# Mutating a minibinder against a FeoA-like protein

The target is the ferrous iron transporter FeoA-like domain-containing protein from Gammaproteobacteria.

Target sequence: MSINGKTLASLKRGQKGVIAAVDASDPQVQRLMVLGLVEGAEVELAGCAIGGDPLEFRLFGTGISLRQEQARHFSVSAHEFGD

Starting binder sequence: QRISVTLYSRQLRPLFRRAARELRRIIAARGVELDVRFLVRPGASAAEDNRALNAAILRRLDQSSAAGDREHVAELLRFGADFNRRFRRELERQ

Co-folded model of the target and the binder:
Amino acid sequence: MSINGKTLASLKRGQKGVIAAVDASDPQVQRLMVLGLVEGAEVELAGCAIGGDPLEFRLFGTGISLRQEQARHFSVSAHEFGD
Amino acid sequence: QRISVTLYSRQLRPLFRRAARELRRIIAARGVELDVRFLVRPGASAAEDNRALNAAILRRLDQSSAAGDREHVAELLRFGADFNRRFRRELERQ
């Protein structure tokens, strides 16, 4: 585990990231992979619920809610879109 | 055992019919029957149908994981990812 690694839980509101690796040992994470959270997927943090959890992500116009503990299983290459 | 799903939208219906046929074949290999009904409810969206079909996939995934059926779990993961990639691509074309 990387102390400084970026995950879906590290994104700021409006920031996009591309999933680089998934820790699929957890059955709950396997379920999220069915929904399309796999290597190569581009995901945007759209917001969060009151209290900061769960996080609301967008994946090609589809909303997916993840708790922060779930989001930490998805490593990302963060991309800032300047345009 | 039987998994039942009702889908309500005309939007992208050929995609959902194909996905239902594929899922039925996959889980029939483990003796599970998929019963899918295609109805029409005004105002229903492809996103609602996507959620309903994903719930069925996830239910089967949970059952397979609890049974320790690693091969079937892998097959369901591949199917789900492929289905949702196709769904997102088709929505983008709208």

All structures and mutation effects here come from computational prediction, not from measurement.

## A55I

What does a larger, branched side chain do at position 55, in the binder's second helix? A55I is predicted to bind worse than the starting design, which remains the parent. Neither is placed reliably on the target, so contacts cannot explain the difference.

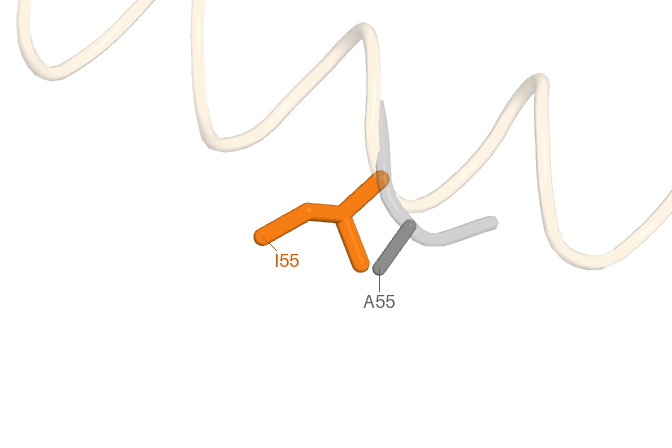
A55I, with the old side chain gray and the new one orange; target residues, blue in other close-ups, are too distant to draw. Only one of the repeated predictions is pictured each time, with dashes for its possible hydrogen bonds; the discussion ignores those that don't recur across predictions.

## L58Q

How does polar glutamine compare with leucine further along that helix? By the model, L58Q is less likely to bind. Its position on the target is also uncertain, leaving the cause open.

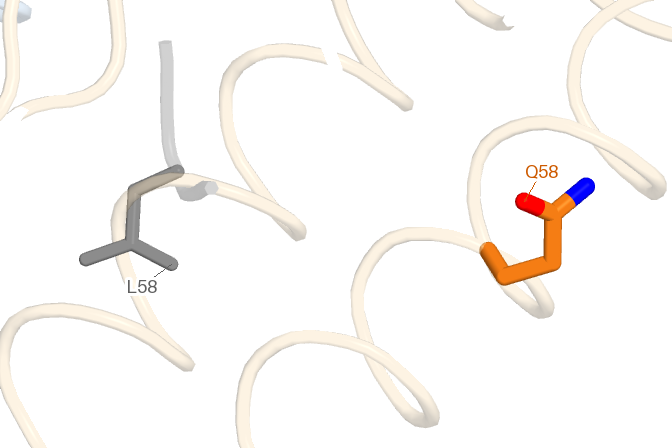
L58Q, with the old binder laid onto the new pose and no target residue near enough to draw.

## L58R+S65W

What about arginine at 58 together with tryptophan at 65? This variant is predicted to bind worse too. With no dependable pose and two simultaneous mutations, neither can be singled out.

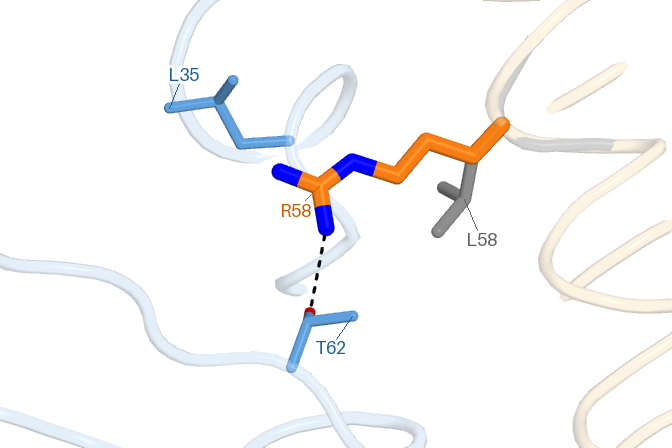
L58R near target L35 and T62, with the old binder laid onto the new pose.

## L76A

Does trimming a leucine in the third helix matter? L76A lowers the modelled chance of binding, and the parent stays. Again, there is no trustworthy interface to inspect for a reason.

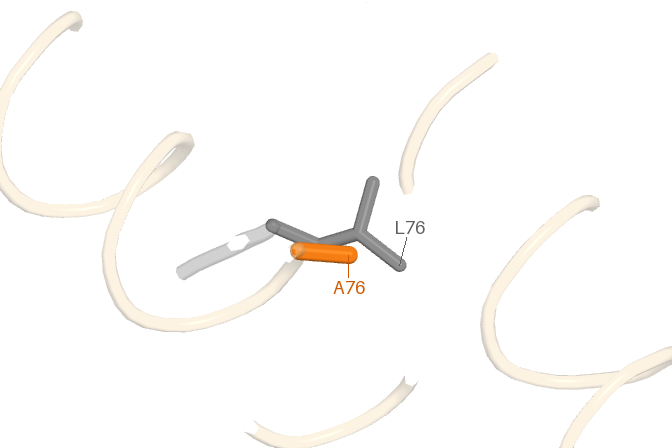
L76A, with no target residue close enough to show.

## L76I+R88T

What happens with isoleucine at 76 and threonine at 88? The pair is predicted to bind far better and becomes the parent.

The binder now has a well-defined pose. Its T88 rests against target G40 and A41, while I76 makes no consistent contact. Glycine and alanine allow a close approach, which may suit short threonine better than long, charged arginine. The mutations arrive together, however, so their contributions cannot be separated.

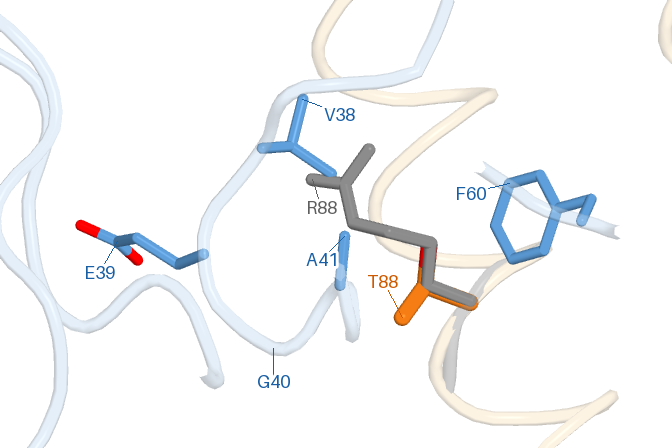
R88T beside target V38, E39, G40, A41 and F60, with the old binder laid onto the new pose.

## E92K

What does reversing the charge one turn past T88 do? E92K improves predicted binding and is carried forward. The binder's glutamate has no stable partner on the target, whereas lysine hydrogen-bonds to the backbone of target G40. Lysine can donate a hydrogen bond to a carbonyl and charged glutamate cannot, which may contribute, as may removing the negative charge.

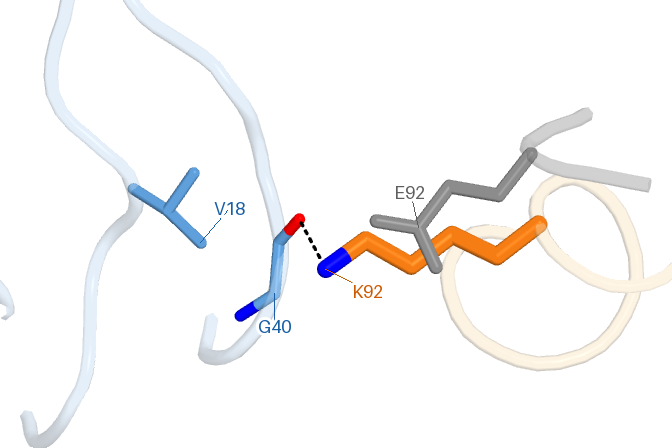
E92K with target V18 and G40.

## L58T+I76L

What if position 58 becomes threonine while 76 returns to leucine? The model rates this variant more likely to bind, making it the new parent.

Binder L58 lies against target R31, V34 and L35; the smaller threonine only grazes them, and L76 just reaches V34. Meanwhile, binder N54 gains contact with target L35, and binder L61 meets V34 and forms a backbone hydrogen bond to R31. Less bulk at 58 may let its neighbors settle closer, though neither mutation is tested alone.

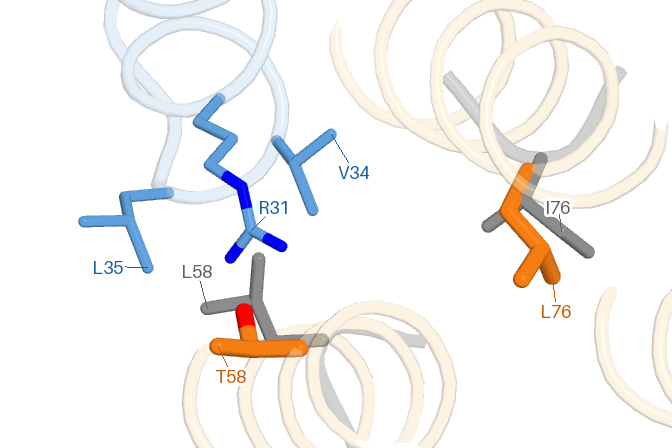
L58T+I76L with target R31, V34 and L35.

## L77W+R85Y

How does the third helix fare with two new aromatic residues? Predicted binding is far worse.

In the parent, L77 sits against target Q30 and R31, while R85 contacts target V38 and forms a salt bridge with E39. Tryptophan instead meets target A24, Q30 and M33, and neutral tyrosine only brushes V38 and E39. The binder shifts, losing its hydrogen bonds from L61 and S65 to target R31 and its A47 contact with F60. Both the added bulk and the missing charge are plausible causes.

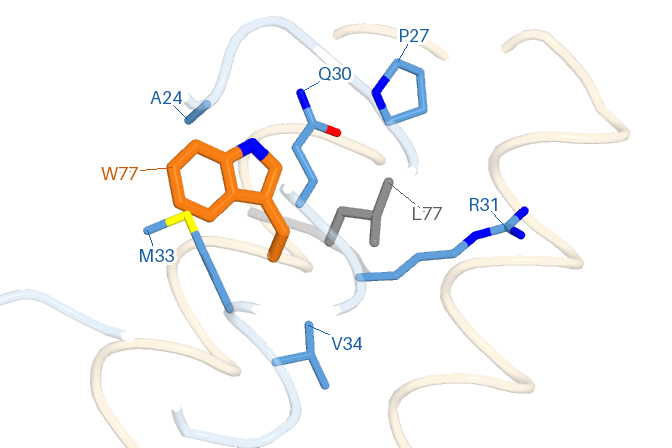
L77W among target A24, P27, Q30, R31, M33 and V34.

## A81R

What does a long, charged side chain do at 81? A81R is predicted to bind about as well as the parent and is not kept. Arginine retains alanine's contact with target M33 and adds a hydrogen bond to Q30, but binder N84 loses its bond to the M33 backbone. The gain and loss may cancel.

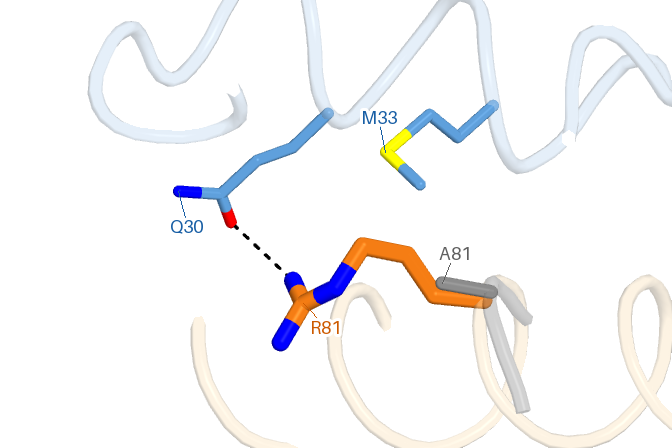
A81R with target Q30 and M33.

## R10P+T88V

What about a loop proline at 10, plus valine at 88? Predicted binding hardly moves, so the parent stays. Neither residue at binder position 10 engages the target. Valine, similar to threonine in shape, keeps the contact with target G40 and adds A41, while binder A47 loses touch with F60. The hydroxyl at 88 appears dispensable.

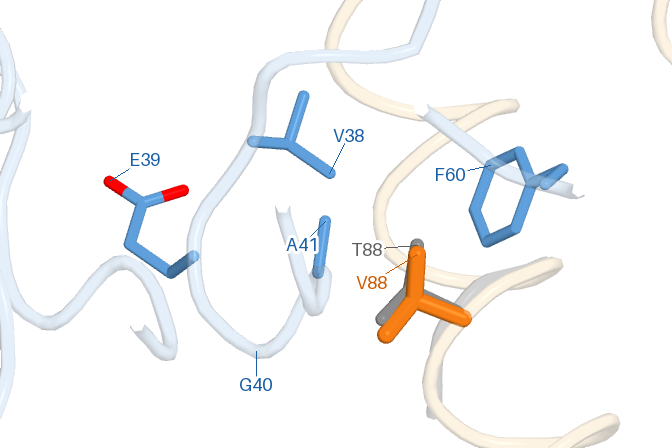
T88V with target V38, E39, G40, A41 and F60.

## L77H+N84F

How do histidine at 77 and phenylalanine at 84 fare? By the model, this variant is far less likely to bind, and its placement becomes unreliable.

The parent's N84 hydrogen-bonds to the backbone of target M33 and V34 and nestles against G36 and V38. Phenylalanine is larger and its side chain cannot make those bonds. Histidine may also disturb the fit of position 77 against target Q30 and R31, so either mutation could be responsible.

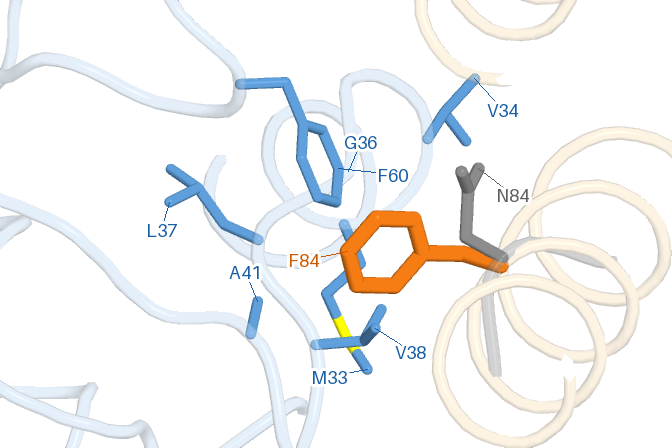
N84F laid onto the parent's pose, with target M33, V34, G36, L37, V38, A41 and F60.

## A81V

Does a modest increase in size at 81 make a difference? A81V leaves predicted binding essentially level and is not adopted. Valine reaches target Q30 as well as M33, and binder L77 and T88 pick up target P27 and V38, respectively. In exchange, binder N54 loses target L35, and N84 loses its bond to the M33 backbone. As with arginine, the extra reach seems to be a trade.

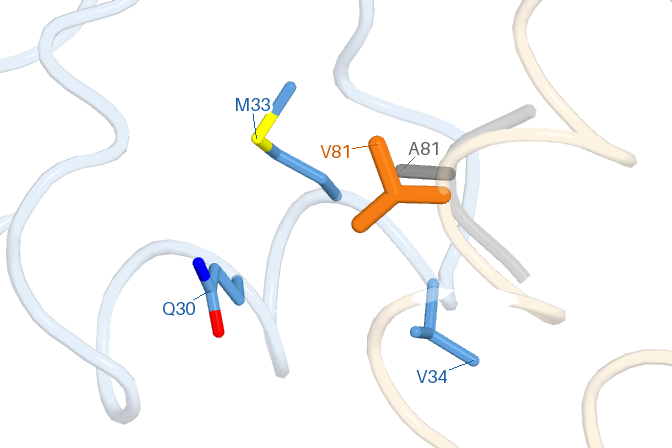
A81V with target Q30, M33 and V34.

## K92A

What happens when lysine 92 is cut back to alanine? The variant is about as likely to bind, by the model, and the parent keeps its lysine. Alanine loses both the contact and the hydrogen bond with target G40. That suggests E92K may owe more to removing glutamate than to adding the bond.

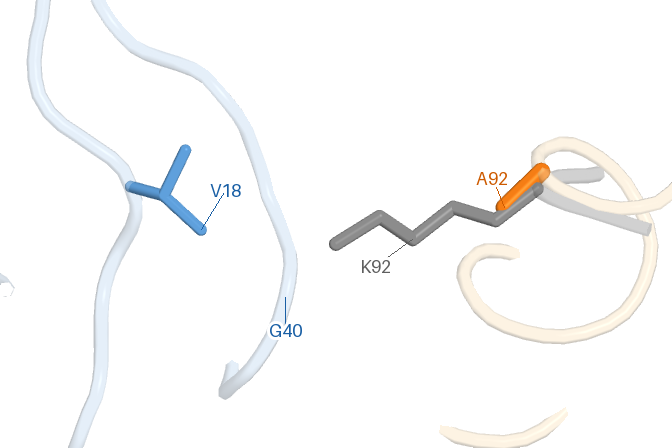
K92A with target V18 and G40.

## N50I+L61F

What does more hydrophobic bulk on the second helix do? This pair is predicted to bind worse.

Binder I50 presses against target F60, which asparagine only skims, and F61 spreads across target Q30, R31 and V34. Binder T58 also gains contact with R31 and L35. But the hydrogen bonds from binder positions 61 and 65 to R31 disappear, and binder N54 moves its bond from the V34 backbone to that of L35. The extra packing apparently fails to repay the disturbed polar contacts.

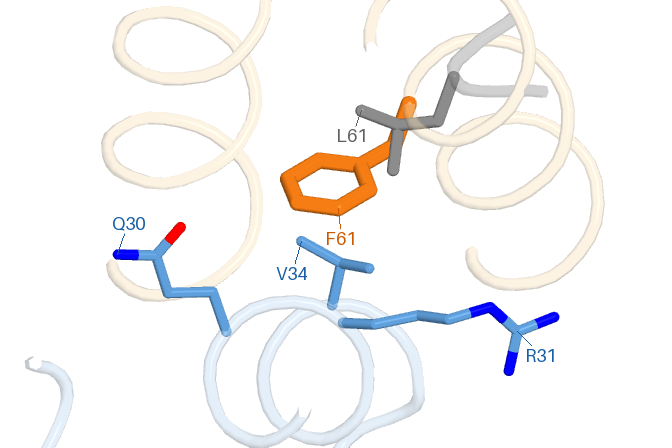
L61F with target Q30, R31 and V34.

## I57A+D62L

What if isoleucine 57 becomes alanine and aspartate 62 becomes leucine? Modelled binding falls sharply, and no reliable pose remains. In the parent, I57 leans on target V34 and D62 forms a salt bridge with target R31. Alanine offers less nonpolar surface and leucine has no charge to pair with arginine, so either loss, or both, could explain the drop.

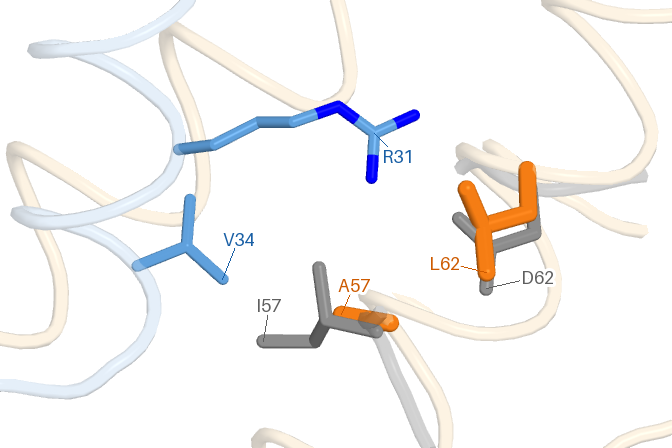
I57A+D62L laid onto the parent's pose, with target R31 and V34.

## N84S+K92L

How does serine at 84 work alongside leucine at 92? Predicted binding is about the same, and the parent is retained.

Serine preserves both hydrogen bonds to the backbone of target M33 and V34 and still touches V38, though not G36. Leucine makes only glancing contact with target G40. Binder A47 loses its packing against F60, as do N54 and L61 against V34, with little apparent cost. A small hydrogen-bonding side chain seems sufficient at 84.

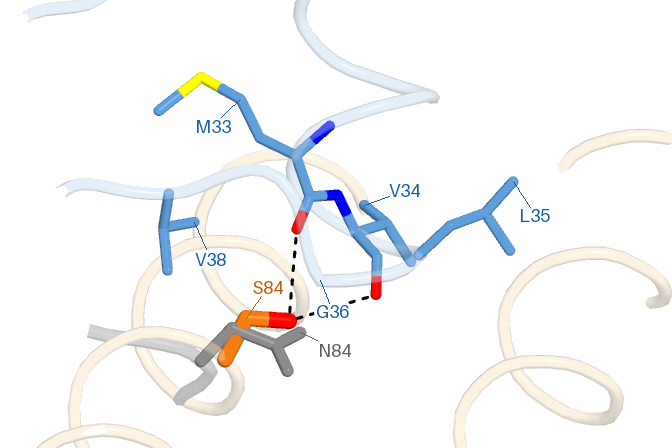
N84S with target M33, V34, L35, G36 and V38.

## What this target wants from a binder

The best design overall carries L58T+R88T+E92K, with position 76 back at its original leucine. It is predicted to bind far better than the start, with a confidently modelled interface.

Final binder sequence: QRISVTLYSRQLRPLFRRAARELRRIIAARGVELDVRFLVRPGASAAEDNRALNAAITRRLDQSSAAGDREHVAELLRFGADFNRRFTRELKRQ

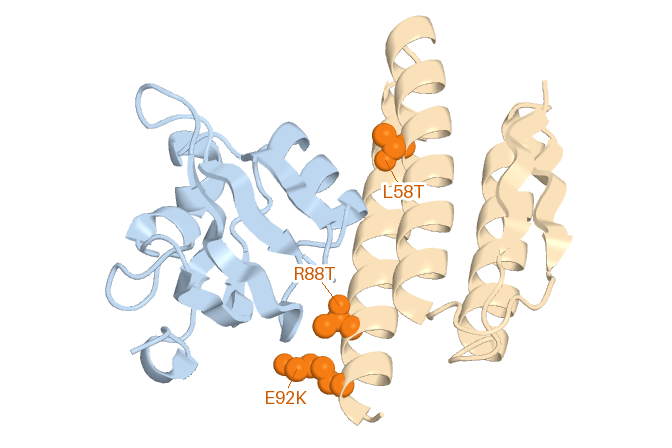
The final complex, with the target pale blue, the binder pale orange and side chains that differ from the start as orange spheres.

The predictions favor two helices that combine nonpolar packing with well-placed polar groups. On the binder's second helix, hydrophobic I57 and L61 cover target V34, while acidic D62, the small polar S65 and the L61 backbone hold target R31. Binder N54 and R51 hydrogen-bond to the target backbone at V34 and F60, respectively. Compact threonine is accommodated at 58.

On the third helix, the favored pattern is leucine at 77 against target Q30 and R31, a small hydrogen-bond donor at 84 for the M33 and V34 backbone, and a positive charge at 85 for E39. Threonine or valine at 88 fits against target G40. Binder F87 and L91, with A47 from the second helix, give target F60 a hydrophobic surround. Position 81 accepts alanine, valine or arginine, and 92 accepts lysine, alanine or leucine.

The predictions argue against glutamate at 92 and, more tentatively because the evidence comes from paired mutations, against arginine at 88 and aromatic rings at 61, 77, 84 or 85. Above all, they favor preserving the contacts around target R31, V34 and E39 over adding bulk that touches more surface.